User: How can a small helical protein grip a sheet whose exposed valines and isoleucines lie among charged and polar side chains? It has to cover the greasy patch while giving the rim suitable partners. My target is the base plate wedge subunit from Takahashivirus.

Target sequence: MADDIFKSELLLEKSIYNTNAERKDLEALAQTIQNLMIIEQGTYPNQPELGVGIENYQFEFIDDQLKQELKEKVDNQISKFIPTNIGIQFDLDTVDNDRGSKILVFTFIVSRDIQTTNDPDQITIIFGRQSNKKVISKIIL

Starting minibinder, 70 residues: SKEKIKRYGEQTFAFVRELAENEGLSEEEFQEALKEAKKRAKAKAGGGKSEKVLLLYYKELIKEFFRLLN

Predicted starting complex, target first:
């Protein structure tokens, strides 16, 4: 009886610890993806190909062709710089207004390792622009 | 998974409330945006699962509030 109670408390602590570690890993991944998208190529001389340069896309009207180009660039950067054992798929939604401001909403579906195939994680990264302000970026997970 | 969706929703609501407050939207404008986002999400769901409808709703919330800010 005492051993059963002790094992139950230990298993609860492990469950809580694993849940916190998994969320911190997801938060770190989300921040890494956000940084990858913000960085302009050439910023880091040792890796000049690193970065999407998302701010440059926010000054243009985004038609379907430009949207596809941006998706391909983001996909290329993820495949090059994010560990391949993490399955990442994403969609891009855009919101245009009458003034040409662009809101970019990326929704990433993350499939880490085998035990989470039925409950994948979602990361939303939003890049917005106000007429008088710099790019706004926000992570929701 | 229900907990993940609840946390995502809480973050989404906090974000759009902050956007609305920073731009001086009235409570009536805020509530109308919520209704519009729900309408758009239901139209896109196509009879999907309740979790899918909720995630679509949160995405449409983000988009609707940015649409209103401009």
């Amino acid at each position: 009886m005492a051993d059963d109670i002790f094992k139950s408390e230990l298993l609860l602590e492990k469950s809580i610890y694993n849940t916190n570690a998994e969320r911190k890993d997801l938060e770190a991944l989300a921040q890494t993806i956000q940084n990858l998208m913000i960085i302009e190529q050439g910023t880091y001389p040792n890796q000049p190909e690193l970065g999407v340069g998302i701010e440059n896309y926010q000054f243009e009207f985004i038609d379907d062709q430009l949207k596809q180009e941006l998706k391909e660039k983001v996909d290329n950067q993820i495949s090059k710089f994010i560990p391949t054992n993490i399955g990442i798929q994403f969609d891009l939604d855009t919101v245009d207004n009458d003034r040409g401001s662009k809101i970019l909403v990326f929704t990433f579906i993350v499939s880490r390792d085998i035990q989470t195939t039925n409950d994948p994680d979602q990361i939303t990264i939003i890049f917005g622009r106000q007429s008088n302000k710099k790019v706004i970026s926000k992570i929701i997970l | 998974s229900k907990e993940k969706i609840k946390r995502y929703g809480e973050q989404t609501f906090a974000f759009v409330r902050e956007l609305a407050e920073n731009e001086g939207l009235s409570e009536e404008e805020f509530q109308e945006a919520l209704k519009e986002a729900k309408k758009r999400a239901k139209a896109k769901a196509g009879g999907g699962k309740s979790e899918k409808v909720l995630l679509l709703y949160y995405k449409e919330l983000i988009k609707e509030f940015f649409r209103l800010l401009n």

Advisor: The structures here are computed, and each swap's effect is inferred from a prediction of the interface, not measured. The binder starts with two helices on the sheet. From helix 1, Y8, Q11 and F15 gather around target I140. From helix 3, I62 and F66 meet target I126, while K59 and K63 pair with target D93. Each mutant is compared with the parent, meaning the best design so far.

User: What does T12F/K63S do?

Advisor: It ranks far worse. In the parent, T12 only grazes target I140, while K63 lies against target V95 and forms a salt bridge with D93. Serine is probably too short for either job, and phenylalanine may crowd its neighbours. The mutant has no reliable pose, and either swap could be responsible.

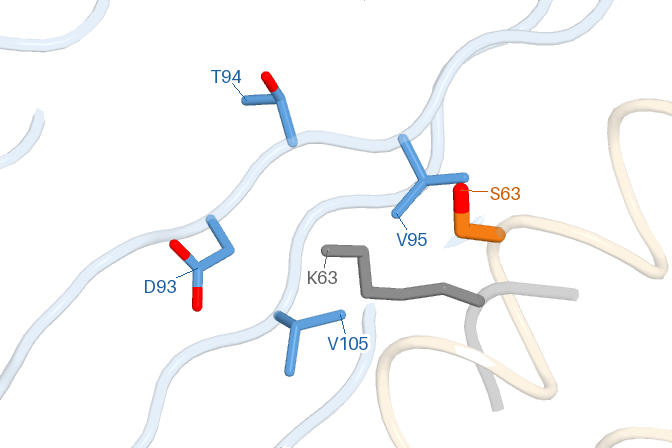
K63S beside target D93, V95 and V105, with the old side chain gray, the new one orange and target residues blue. These views use one predicted model apiece and draw its polar contacts as dashes; the text follows the consensus of the predictions, so the two can differ.

User: And Q11K/I62Y?

Advisor: This pair is predicted to diminish binding sharply. Q11 normally rests on target I140 and hydrogen-bonds to the backbone of L141, and I62 covers target I126. Lysine cannot reproduce an amide's bonding pattern, and tyrosine adds a bulky ring, but without a dependable pose these remain possible causes.

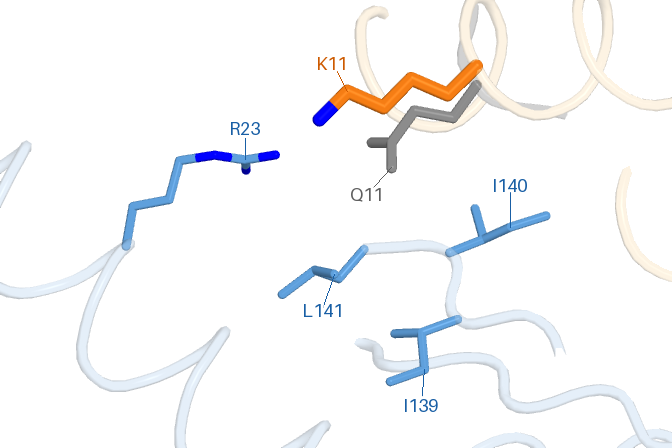
Q11K laid onto the parent's pose, near target R23, I140 and L141.

User: What about F15Y?

Advisor: It ranks worse. Either ring sits against target I126, K138 and I140, and binder S1 even gains a hydrogen bond to target D119, so the contacts don't explain the loss. Perhaps the added hydroxyl gives up water without finding a partner.

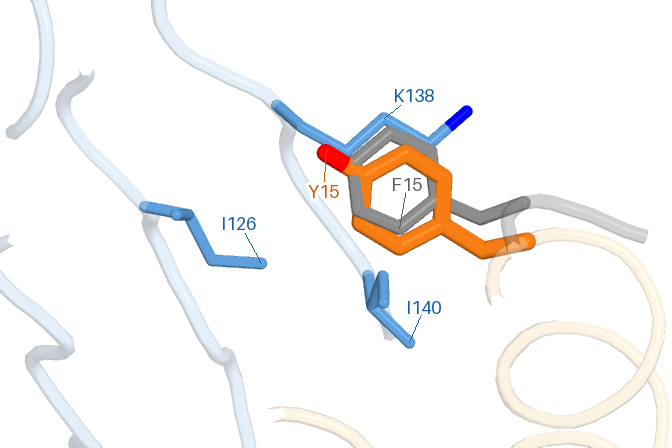
F15Y among target I126, K138 and I140.

User: How does T12E/F15E fare?

Advisor: It underperforms badly in silico, with no convincing placement. The F15 ring that covers target I126 and I140 is gone, and both swaps put carboxylates near those hydrocarbon side chains. Burying charge there is likely costly despite nearby target K138, though the two effects cannot be separated.

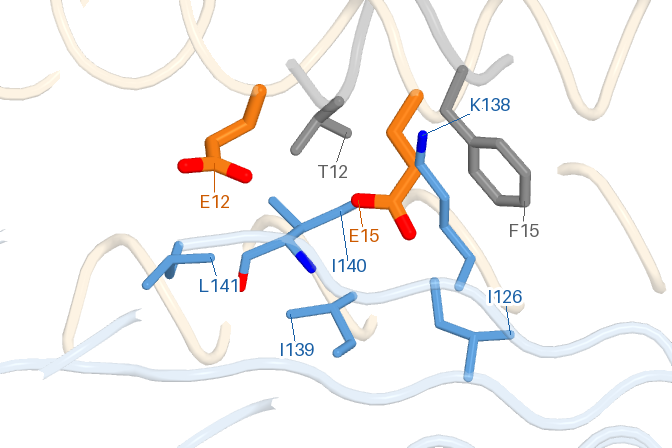
T12E/F15E laid onto the parent's pose, near target I126, K138 and I140.

User: What happens with E23H/I62M?

Advisor: The modelled interface improves greatly, and this mutant becomes the parent. Where I62 meets target I126, M62 reaches both I126 and I140, plausibly because its longer, unbranched chain can bend across the patch. H23 loses the glutamate's hydrogen bond to target Q130 and only brushes that residue and R99.

Elsewhere, binder E18 gains a salt bridge with target K138 and F66 picks up target V95, while E51 comes close to the like-charged target D119. K4 loses some contact with that aspartate, as does Y8 with target Q122. This mutant alone cannot assign credit to either swap.

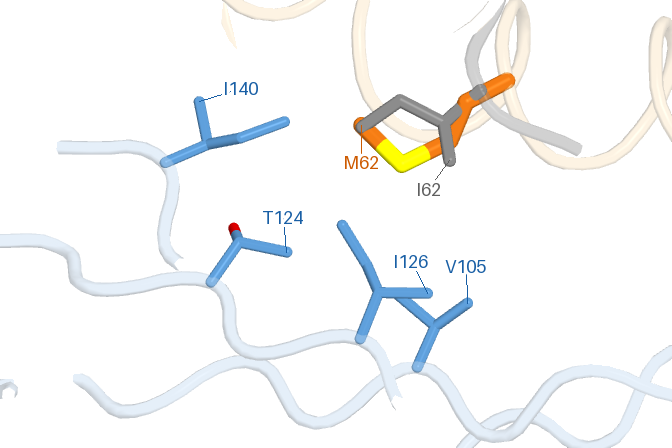
I62M with target V105, T124, I126 and I140.

User: What does L19S/F66T do to that parent?

Advisor: The result is expected to be a much weaker binder. L19 leans on target Q130 and hydrogen-bonds to it through the backbone, while F66 nestles among target V95 to N97 and S101 to I103. Small polar replacements probably leave those surfaces uncovered, although no trustworthy pose emerges to show it.

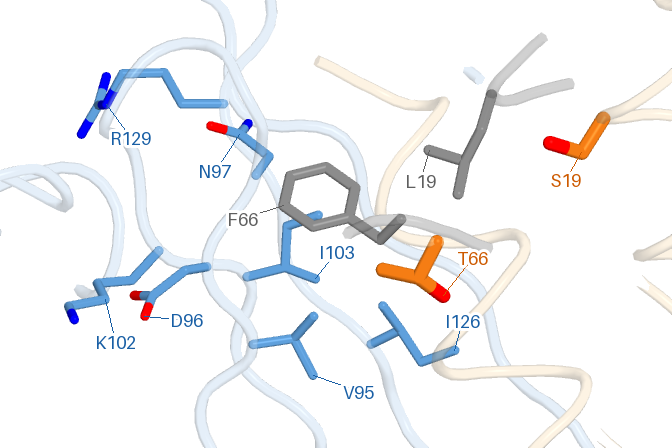
L19S/F66T with target V95, N97, I103, I126 and R129.

User: And L69P?

Advisor: It ranks far worse. L69, in the binder's tail, uses its backbone to hydrogen-bond with target N97. Proline restricts the backbone and lacks an amide hydrogen, so it may distort the tail, but the mutant's placement is too uncertain to tell.

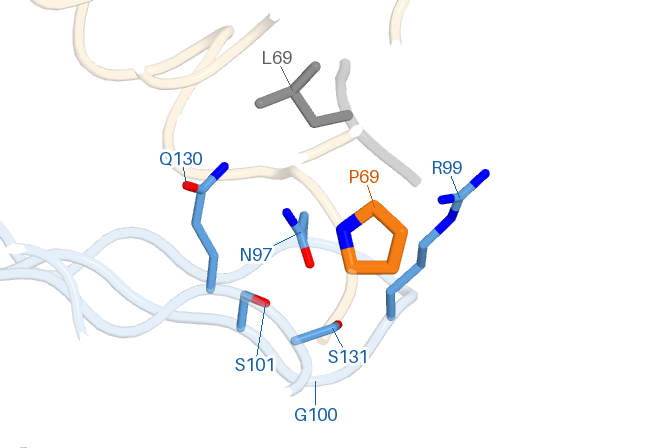
L69P laid onto the parent's pose, near target N97, R99 and S101.

User: What comes of F15M?

Advisor: The modelled interface deteriorates severely, leaving no settled pose. The parent's F15 lies on target I126 and K138. Methionine is also hydrophobic, so greasiness alone seems insufficient. Together with the milder loss for tyrosine, this suggests a preference for a flat, wholly nonpolar ring.

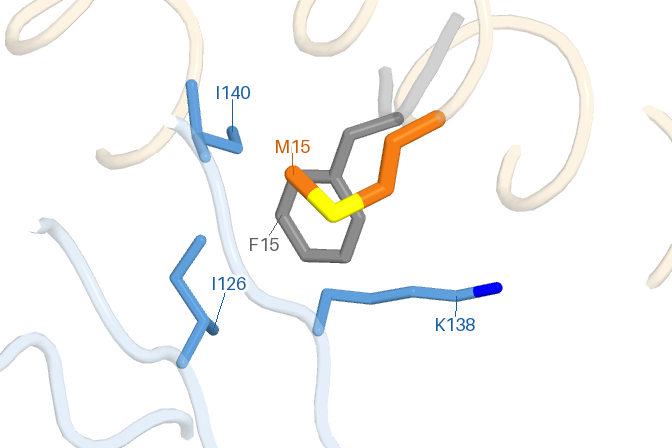
F15M laid onto the parent's pose, beside target I126, K138 and I140.

User: How about E51Y?

Advisor: It is predicted to diminish binding greatly. E51 sits near target D119, so removing its charge might have relieved repulsion, yet the mutant cannot be placed reliably. The contacts don't account for this.

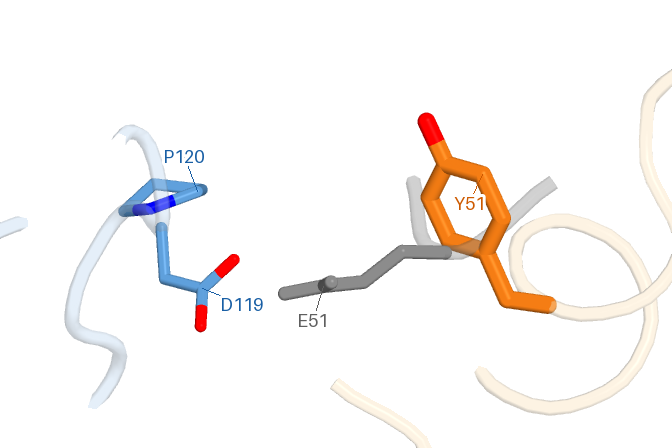
E51Y laid onto the parent's pose, near target D119 and P120.

User: And M62T/F66L?

Advisor: This mutant underperforms heavily in silico and finds no clear pose. Threonine probably cannot span target I126 and I140 as M62 does, and leucine offers less surface than F66 to target V95, I103 and their neighbours. Either reduction could be the cause.

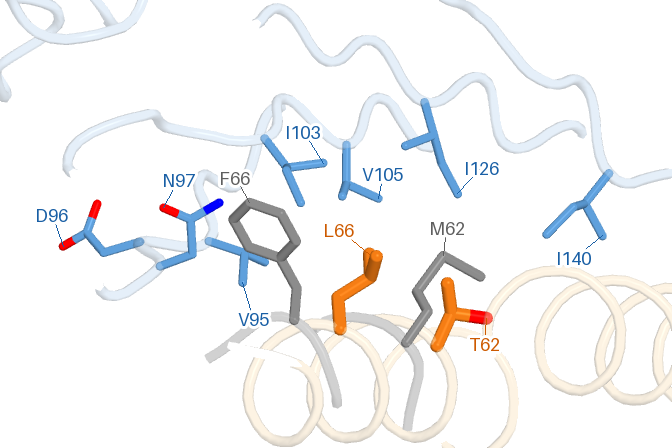
M62T/F66L with target V95, I103, I126 and I140.

User: What about L69F?

Advisor: It ranks far worse. The backbone bond from L69 to target N97 disappears, and F69 finds no lasting partner. Binder N70 now reaches target N97 and I103, and F66 trades target V95 for I126. Meanwhile M62 loses target I126 and Q11 stops resting on target I140. A bulkier tail thus appears to disturb packing well beyond its own position.

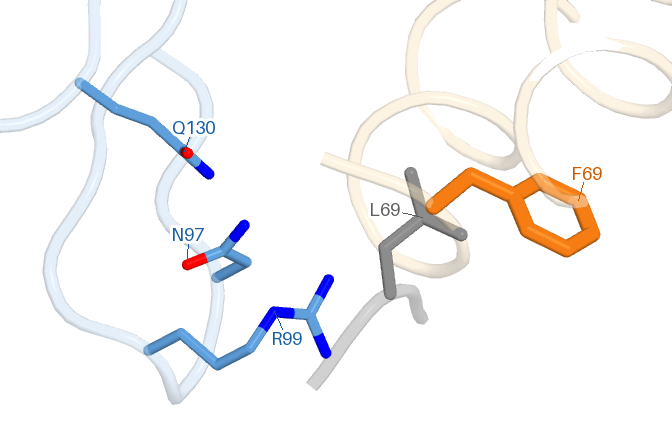
L69F near target N97, R99 and Q130.

User: What does H23E do?

Advisor: It outperforms the parent in silico and is carried forward. Where histidine only skims the target, the restored glutamate lies against target Q130 and hydrogen-bonds to it and to both the side chain and backbone of S131. A carboxylate seems well suited to this cluster of donors. Binder N22 also settles against target K134, although L69 loses its bond to target N97.

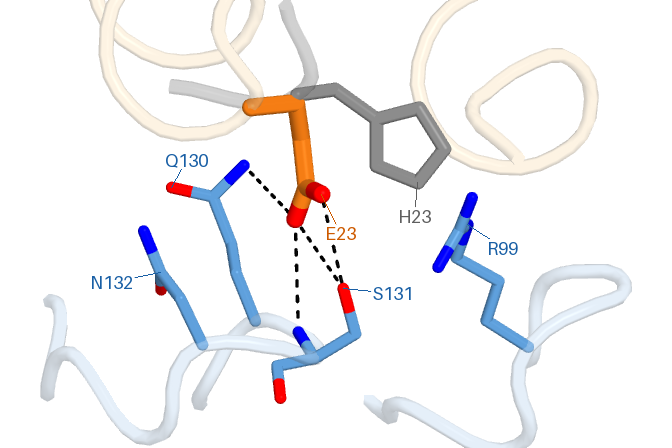
H23E with target R99, Q130, S131 and N132.

User: How does K63I compare?

Advisor: It ranks about the same, so the parent keeps K63. Isoleucine still touches target D93 and V95 but cannot form the salt bridge, and binder K59 loses a hydrogen bond to target T107. Packing may matter more than charge at position 63.

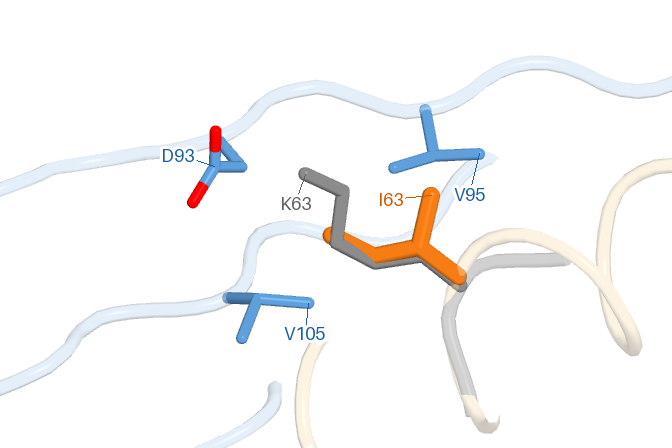
K63I beside target D93, V95 and V105.

User: And K63R?

Advisor: This is expected to be a far weaker binder. Arginine retains the charge that pairs K63 with target D93, yet no credible pose results. Since isoleucine is tolerated, the broad guanidinium group may simply fit poorly beside target V95.

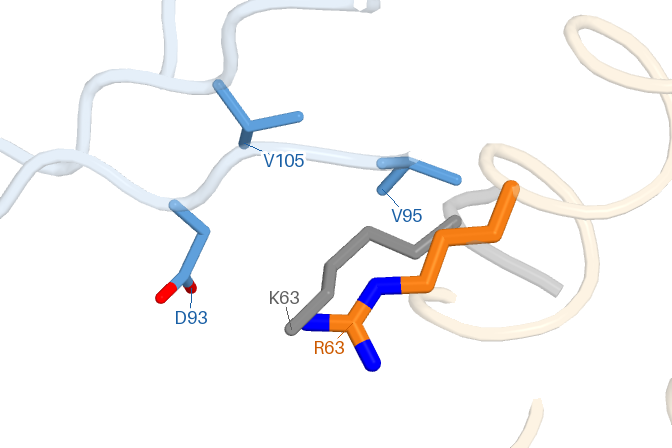
K63R beside target D93, V95 and V105.

User: What about K63R/F66V?

Advisor: It ranks far worse, and the binder shifts. R63 keeps target V95 but exchanges the D93 salt bridge for a hydrogen bond to the D96 backbone. Of the ring's former partners, V66 retains only target I103. Binder F15 picks up target I103, F127 and G128, while Y8 loses its hydrogen bonds to target Q122 and T124, and Q11 its bond to target L141. Because K63R is damaging alone, valine's share is unclear.

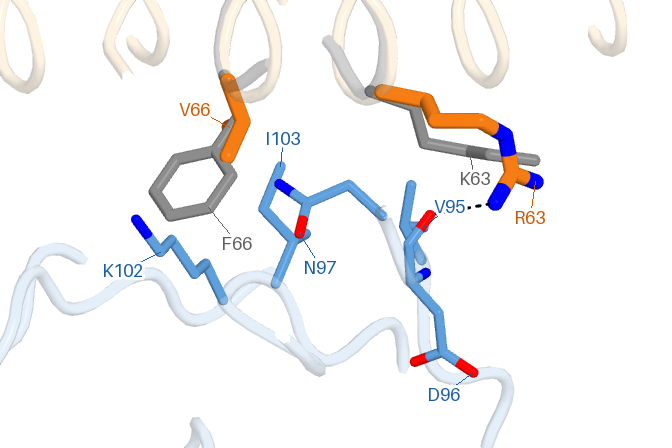
K63R/F66V with the parent laid onto the new pose, near target V95, D96 and I103.

User: And Y8M/F66Y?

Advisor: The modelled interface deteriorates sharply. M8 stays on target I140 but lacks the tyrosine's hydrogen bonds to target Q122 and T124 and its contact with L141. Y66 gains hydrogen bonds to the target backbone at K102 and R129 while leaving D96 and N97. The K63 salt bridge and a backbone bond from N70 to target R99 also go. The new bonds apparently don't repay these losses, though neither swap is isolated.

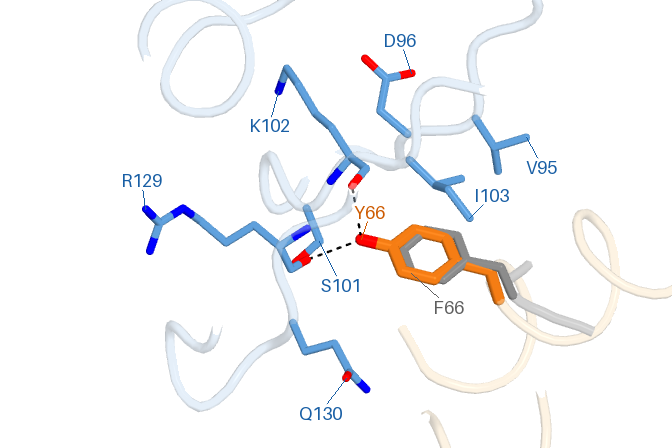
F66Y among target V95, S101, K102, I103 and R129.

User: Which design comes out best overall?

Advisor: The parent left by H23E: SKEKIKRYGEQTFAFVRELAENEGLSEEEFQEALKEAKKRAKAKAGGGKSEKVLLLYYKELMKEFFRLLN

It ranks far better than the start, and its interface is predicted with confidence. With position 23 back to glutamate, I62M is the only difference, so the net predicted gain belongs to that swap.

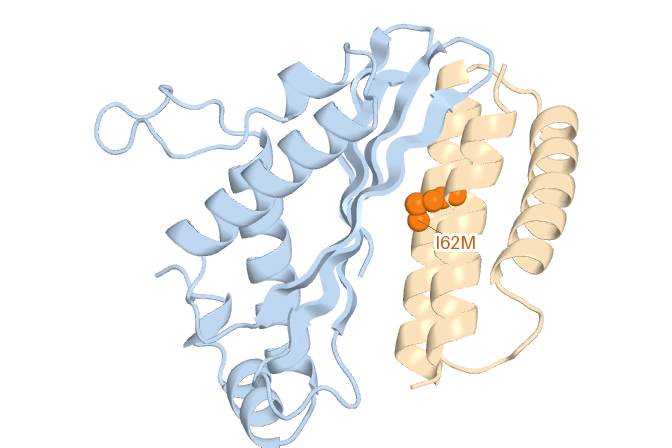
The whole final complex, with the target pale blue, the binder pale orange and the side chain changed by I62M as orange spheres.

User: So what does this target want from a binder?

Advisor: The predictions favor a closely fitted nonpolar centre. That means a flexible methionine at binder position 62 spanning target I126 and I140, and phenylalanine at 15 over target I126, I136 and K138. They also support phenylalanine at 66 between target V95 and I103, although it is only ever replaced alongside another swap.

Around that centre they favor matched polar groups, most clearly glutamate at 23 for target Q130 and S131. The best model also has Y8 bonding to target Q122 and T124, Q11 to the target L141 backbone, and N22 to target Q130 and K134. Binder K4, E18 and K59 pair with target D119, K138 and D93, respectively. Position 63 accepts lysine or isoleucine against target V95.

The predictions argue against adding polarity or removing the ring at 15, arginine at 63, proline or phenylalanine at 69, tyrosine at 51, and shrinking 62 and 66 together. On this surface, even a chemically similar replacement can be predicted to cost much of the binding.